Engineer: The target is a zinc finger CHC2-type domain-containing protein from Xanthomonas, possibly just one domain of it: MGKKFSNEQLEILRSIPLTDALDQLGLYWKADRDYKPRGAKEGKRYFVSMDEKVFELQVTGMKWFDMQTKKGGGGAIDLVMYLYDVDFVAAVKKLLHLPKKGL

The starting minibinder has 74 residues: SNLSPEERLAIATERTVAELLRTVPPDIPIEDLEYQTHLSLRDRGIGTRSDEVARVIERIARRVLAILRRRAAQ

Modelled complex:
């Protein structure tokens, strides 16, 4: 089976800053400007609204962590899979906006 | 590789505990320590998406804090 997405497309998606990915998905997010994490590695906390749920995410570069469930990952595709509870193909389509057939 | 996923997690766990004991302040809040645990495990090639690993993160953080607090009380 041929690839649905090129390796180049996937590398581009994996490099998208996480807040840019949230913007592309139309998700409301807000940085917690007062949060000052303790520990060796720097981090920023974001609240992400999705339907009736608010995710509390801590982010270092491309690594993200859900402060409530203690689950995390790396990169925008992984984050979309997590937020929407969808598989890899569905997540990539959301980031590329591929599902808008008939337009 | 000759290591099972469980063996890789066990090794990474012990290395993460050792790293955190060297690098985090003893008064670190638990949720910040859980985050540092996540970063350490990912840097060691452990995926952190699963419920199983989430429980490992919580256990590592509690273990590290207990040791740090005991050291601070001496």
């Amino acid at each position: 089976m041929g690839k649905k997405f090129s390796n180049e497309q996937l590398e581009i998606l994996r490099s998208i800053p996480l807040t840019d990915a949230l913007d592309q998905l139309g998700l409301y997010w807000k940085a917690d400007r007062d949060y000052k994490p303790r520990g060796a590695k720097e981090g920023k906390r974001y609240f992400v609204s999705m339907d009736e749920k608010v995710f509390e995410l801590q982010v270092t570069g491309m690594k993200w962590f859900d402060m409530q469930t203690k689950k995390g990952g790396g990169g925008a595709i992984d984050l979309v899979m997590y937020l929407y509870d969808v598989d890899f193909v569905a997540a990539v389509k959301k980031l590329l906006h591929l599902p808008k057939k008939g337009l | 590789s000759n290591l099972s996923p469980e063996e890789r997690l066990a090794i990474a766990t012990e290395r993460t505990v050792a790293e955190l004991l060297r690098t985090v302040p003893p008064d670190i809040p638990i949720e910040d320590l859980e985050y540092q645990t996540h970063l350490s495990l990912r840097d060691r090639g452990i995926g952190t998406r699963s419920d199983e690993v989430a429980r490992v993160i919580e256990r590592i953080a509690r273990r590290v804090l207990a040791i740090l607090r005991r050291r601070a009380a001496q």

Where does it sit?

Analyst: Its second helix lies across the target's strands around T60, F65 and G72, beside the target's lysine- and arginine-bearing R38–K41 loop. A binder loop reaches toward target D78. All structures and binding effects here are computed estimates that only experiments could confirm.

Engineer: The first variant swaps Q36E and R42M in that helix. Q36 touches target G39 and K41 and hydrogen-bonds to the A40 and K41 backbone; R42 rests against target K63 and G73.

Analyst: The modelled interface improves, making this the parent. E36 keeps those bonds and adds packing on target A40, while M42 retains only target G73. Less positive charge probably suits this basic surface, though neither swap is isolated.

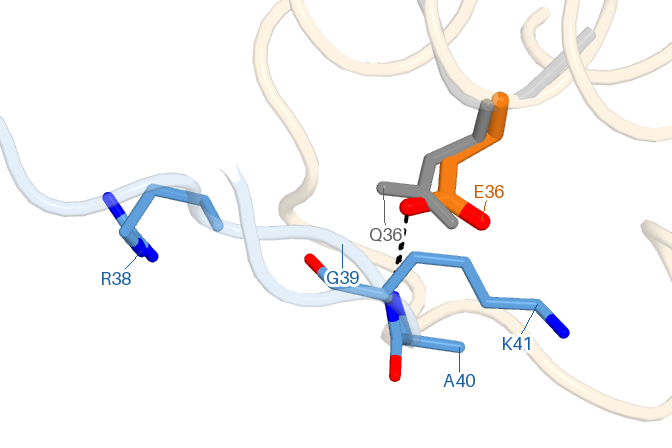
Q36E beside target R38–K41, with the old side chain gray, the new one orange and target residues blue. Here and below, any dashes link polar atoms that lie close in one sampled model; a bond that most other predictions lack is treated as absent in the text.

Engineer: What about E34Q with R49Y? Helical E34 forms a salt bridge with target K70. Loop residue R49 bridges to target D78, touches Y82 and bonds backbone to backbone with G72.

Analyst: The predicted effect is strongly negative. Q34 and Y49 still touch target K70 and D78, respectively, but both salt bridges disappear, which may explain it.

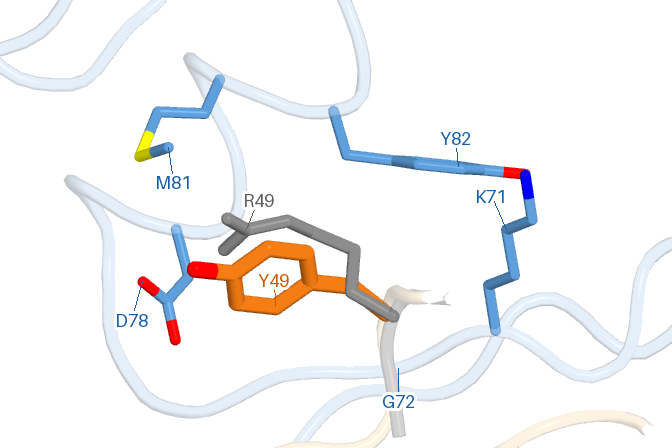
R49Y near target G72, D78 and Y82.

Engineer: And I28S with E36K? Loop residue I28 lies against target R38 and G39, and E36 holds the A40–K41 backbone.

Analyst: That variant is far inferior by the score. S28 has no lasting contact, and K36 only grazes the target loop, losing its hydrogen bonds. Lysine is plausibly repelled by the basic residues there, and serine offers little packing.

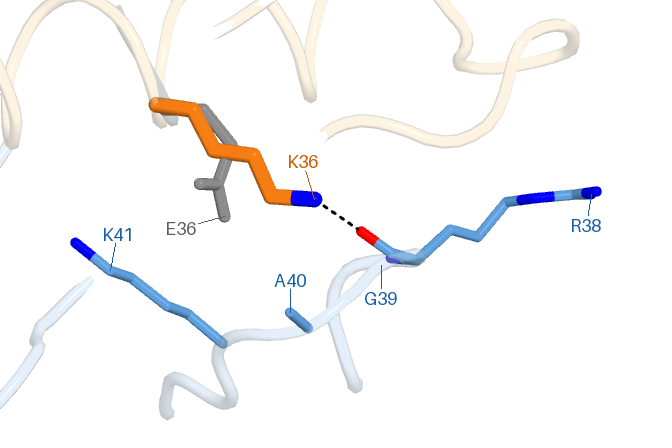
E36K beside target R38–K41.

Engineer: Take Y35H, in the second helix. The tyrosine packs against target Q58 and F65 and hydrogen-bonds to both the side chain and backbone of T60.

Analyst: It is predicted to bind much more weakly. H35 keeps the packing but neither bond, probably because it lacks tyrosine's reach.

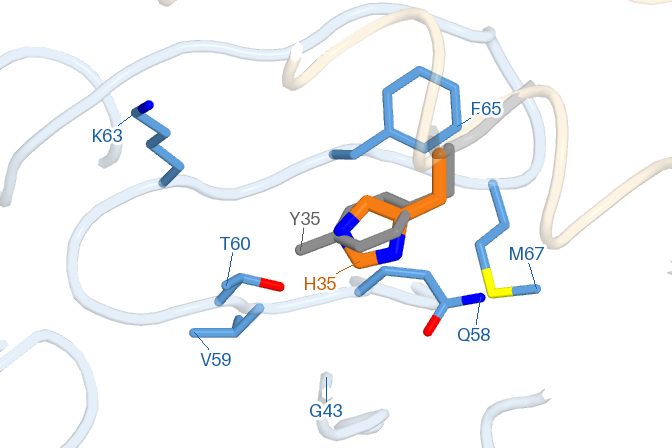
Y35H near target Q58, T60 and F65.

Engineer: How about H38Y and D43L, on the same helix? H38 bonds to the target's W64 backbone and touches F65 and G72; D43 pairs with target K63.

Analyst: The pair is expected to hurt. Y38 gains contacts with target W64 and G73, but L43 contacts nothing consistently, and binder R49 loses its backbone bond. The losses may outweigh the gains.

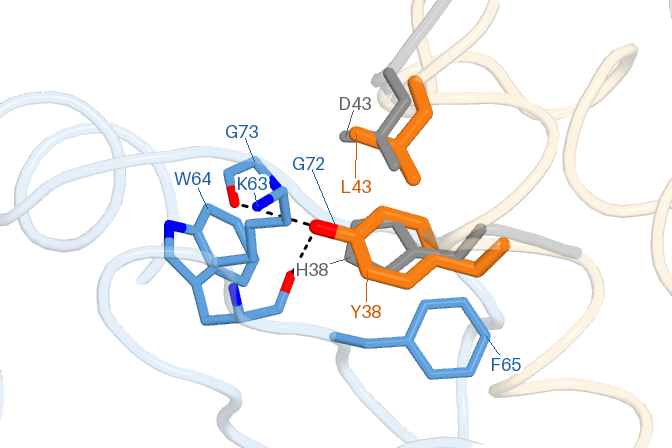
H38Y and D43L with target K63–F65, G72 and G73.

Engineer: Next come two loop swaps, P25H and R49K. P25 touches target G39, and R49 reaches target G72, D78 and Y82.

Analyst: The modelled interface deteriorates sharply. The binder has no reliable placement, so contacts cannot tell us which swap is responsible.

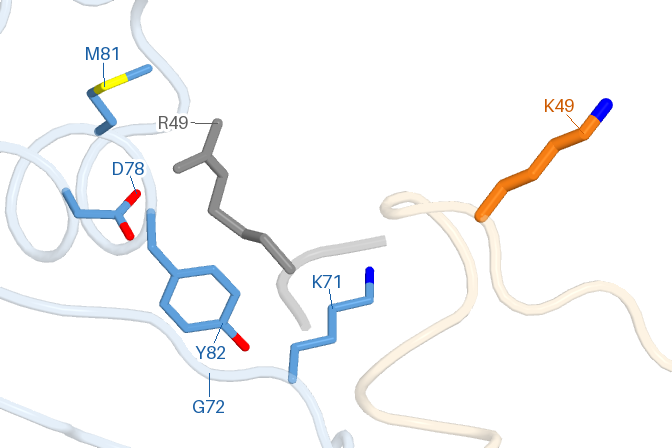
R49K near target D78 and Y82, with the variant overlaid on the parent's pose.

Engineer: And R49H alone, replacing the arginine paired with target D78?

Analyst: The predicted effect is negative. H49 keeps target G72 and Y82, but apparently offers nothing to compensate for the lost salt bridge.

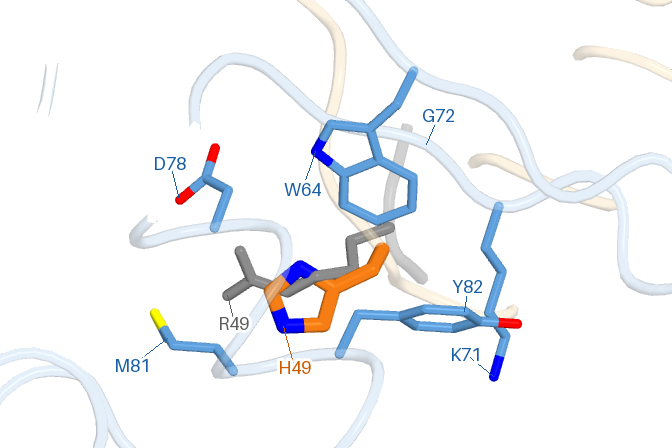
R49H near target G72, D78 and Y82.

Engineer: What does L65A do? That third-helix leucine has no persistent target contact.

Analyst: It is superior by the score and becomes the parent. Alanine makes no steady contact either, so the contacts leave the gain unexplained.

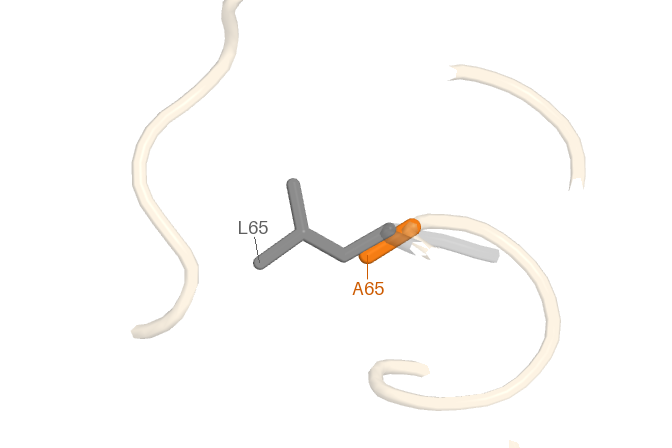
L65A, with no target residue close enough to draw.

Engineer: Consider P29W, where a loop proline rests on target R38.

Analyst: This is expected to hurt. W29 still meets target R38, while binder D51 loses packing on target K71. Proline's rigidity may help shape the loop.

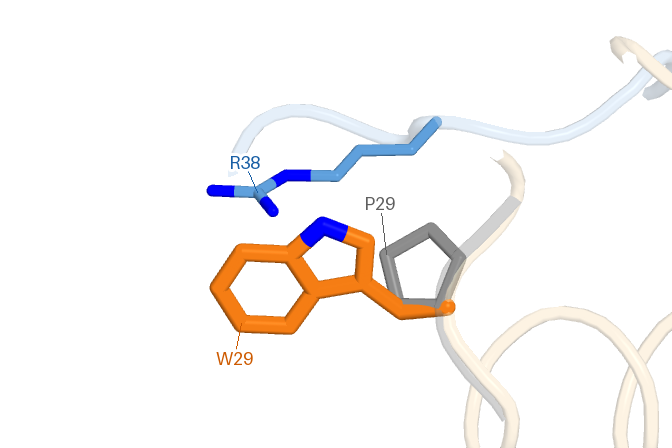
P29W beside target R38.

Engineer: Then E36R, replacing the glutamate bonded to the target's A40–K41 backbone?

Analyst: Predicted binding is far weaker. R36 bonds to the target's G39 backbone instead, and binder L39 loses target K41 and T60. As with lysine, positive charge seems ill-suited here.

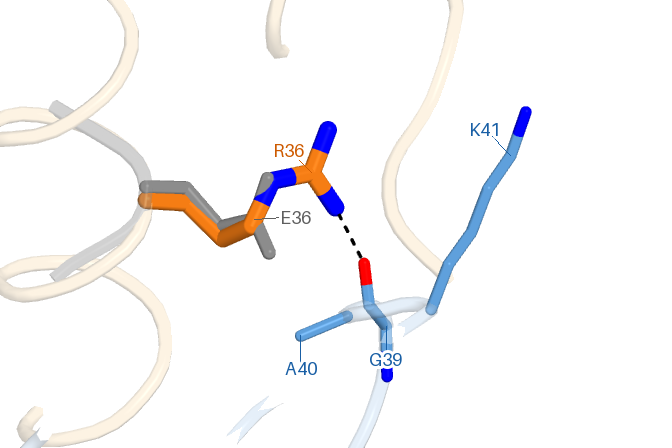
E36R beside target G39–K41.

Engineer: How do D32S and R49H fare together? Helical D32 hydrogen-bonds to target Y35 and touches R38. In this parent, R49 bonds to target G72, bridges to D78 and packs against D78, M81 and Y82.

Analyst: The modelled interface deteriorates badly. S32 loses its bond and merely brushes target R38; H49 keeps only the backbone bond. Histidine alone cost less in an earlier parent, so losing the aspartate probably adds damage.

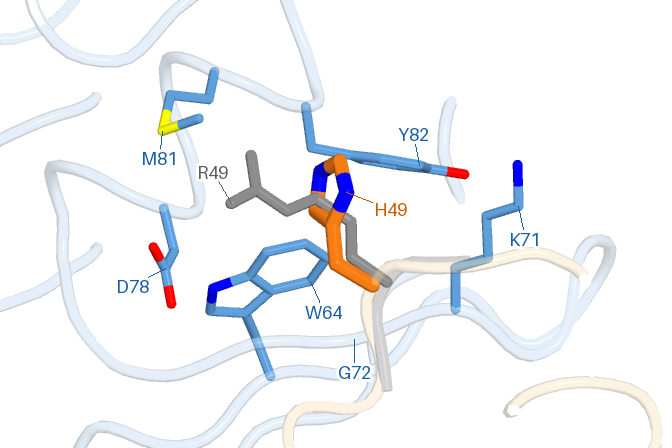
R49H near target G72, D78, M81 and Y82.

Engineer: Now H38F with R49M. H38 bonds to the target's W64 backbone and touches W64, F65 and G72, while R49 has the contacts just described.

Analyst: This variant is predicted to bind more tightly and takes over as parent. F38 loses the bond but extends its packing to target K63. M49 gives up the salt bridge and backbone bond, yet nestles against target W64, D78, M81 and Y82. Nonpolar packing plausibly compensates, though credit belongs to the pair.

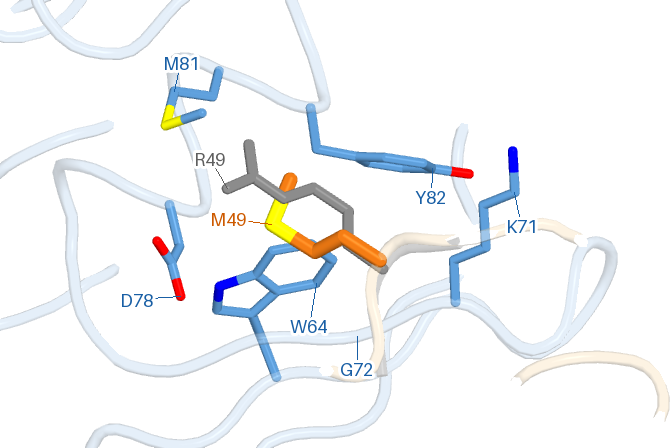
R49M near target W64, D78, M81 and Y82.

Engineer: What of Y35R and D51E? Binder Y35 bonds twice to target T60 and touches Q58 and F65; third-helix D51 pairs with target K71.

Analyst: The variant is inferior by the score. E51 keeps the salt bridge. R35 gains bonds to target Q58 and the K41 and E42 backbone, but loses the one to T60's backbone. That loss, or positive charge near target K41, may offset the extra bonds.

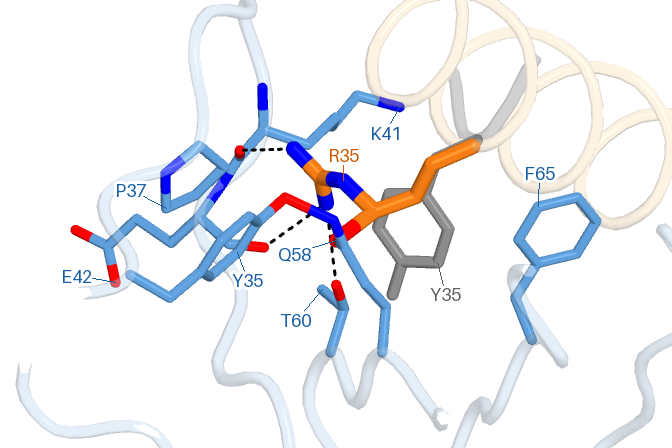
Y35R near target K41, E42, Q58, T60 and F65.

Engineer: And P29V with F38I? P29 touches target R38, and F38 covers target K63–F65 and G72.

Analyst: They are expected to hurt considerably. V29 scarcely reaches target R38. I38 picks up target K71 but leaves K63 and W64, suggesting that a branched side chain fits less well than a flat ring.

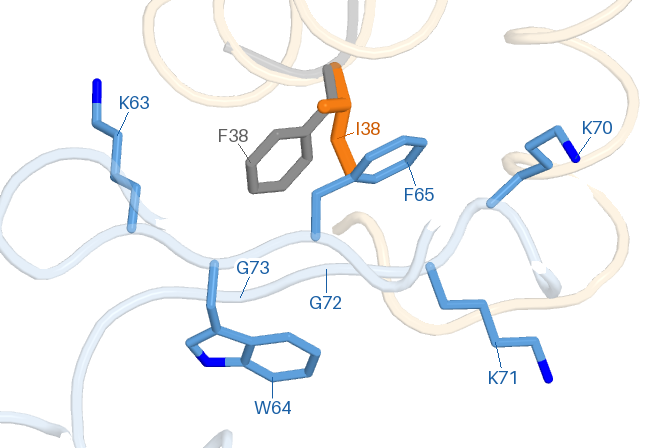
F38I near target K63–F65, K71 and G72.

Engineer: Take Y35F with F38H, replacing the tyrosine bonded to target T60 and the ring against target K63–F65.

Analyst: The predicted effect is negative. F35 packs more widely but lacks the hydroxyl for bonding to target T60. H38 regains the bond to target W64 and loses K63. The missing hydroxyl is a plausible cause, though either swap could contribute.

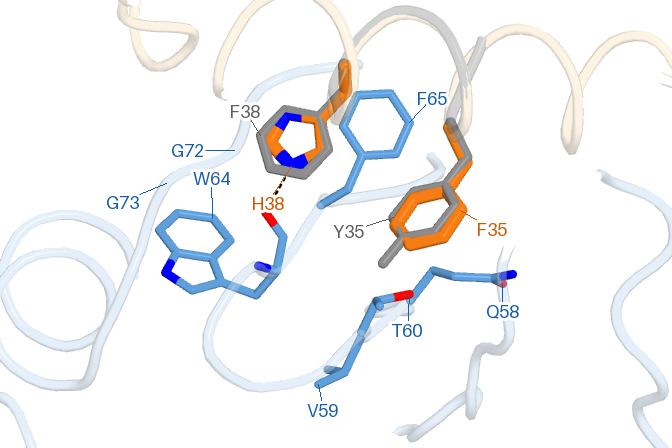
Y35F and F38H near target T60, W64 and F65.

Engineer: What about P29R and E31M? P29 contacts target R38, and E31, early in the second helix, contacts target M67.

Analyst: The modelled interface deteriorates greatly, and no dependable binding arrangement emerges. Arginine might be repelled by target R38, but there are no contacts to check that against.

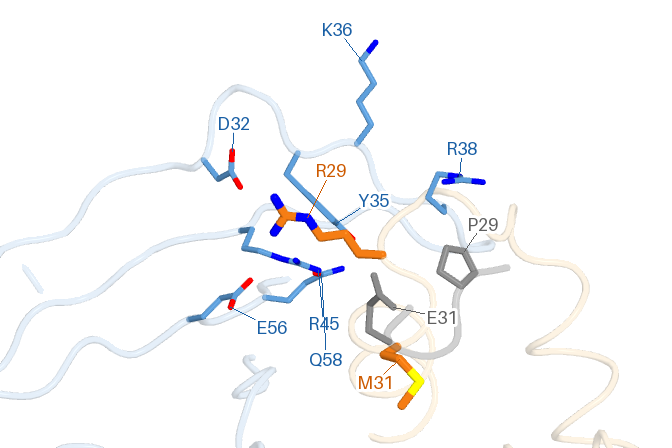
P29R and E31M near target R38 and R45, with the variant overlaid on the parent's pose.

Engineer: Which design is best overall?

Analyst: The one carrying Q36E, R42M, L65A, H38F and R49M. It is far superior to the start by the score, with a confidently predicted interface: SNLSPEERLAIATERTVAELLRTVPPDIPIEDLEYETFLSLMDRGIGTMSDEVARVIERIARRVAAILRRRAAQ

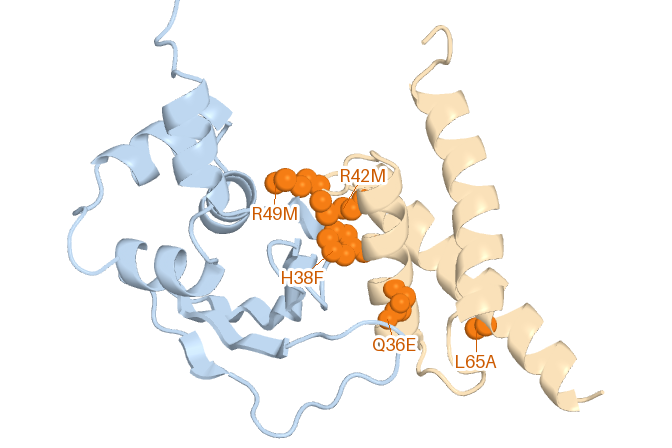
The final complex, with the target pale blue, the binder pale orange and changed side chains as orange spheres.

Engineer: So what does this target want?

Analyst: The predictions favor tyrosine at binder position 35, bonding to target T60, and glutamate at 36, holding the target's A40–K41 backbone. They favor phenylalanine at 38 together with methionine at 49, packing around target W64, F65, M81 and Y82. Binder I28 and P29 lie against target R38, and methionine at 42 against K63 and G73. Alanine is preferred to leucine at 65, for unclear reasons.

Binder D32 bonds to target Y35, while binder E34, D43 and D51 pair with target K70, K63 and K71, although these acids were never swapped alone. The predictions argue against positive charge at 36, replacing the proline at 29, losing the tyrosine at 35, and dropping the salt bridge at 49 without broad packing in its place.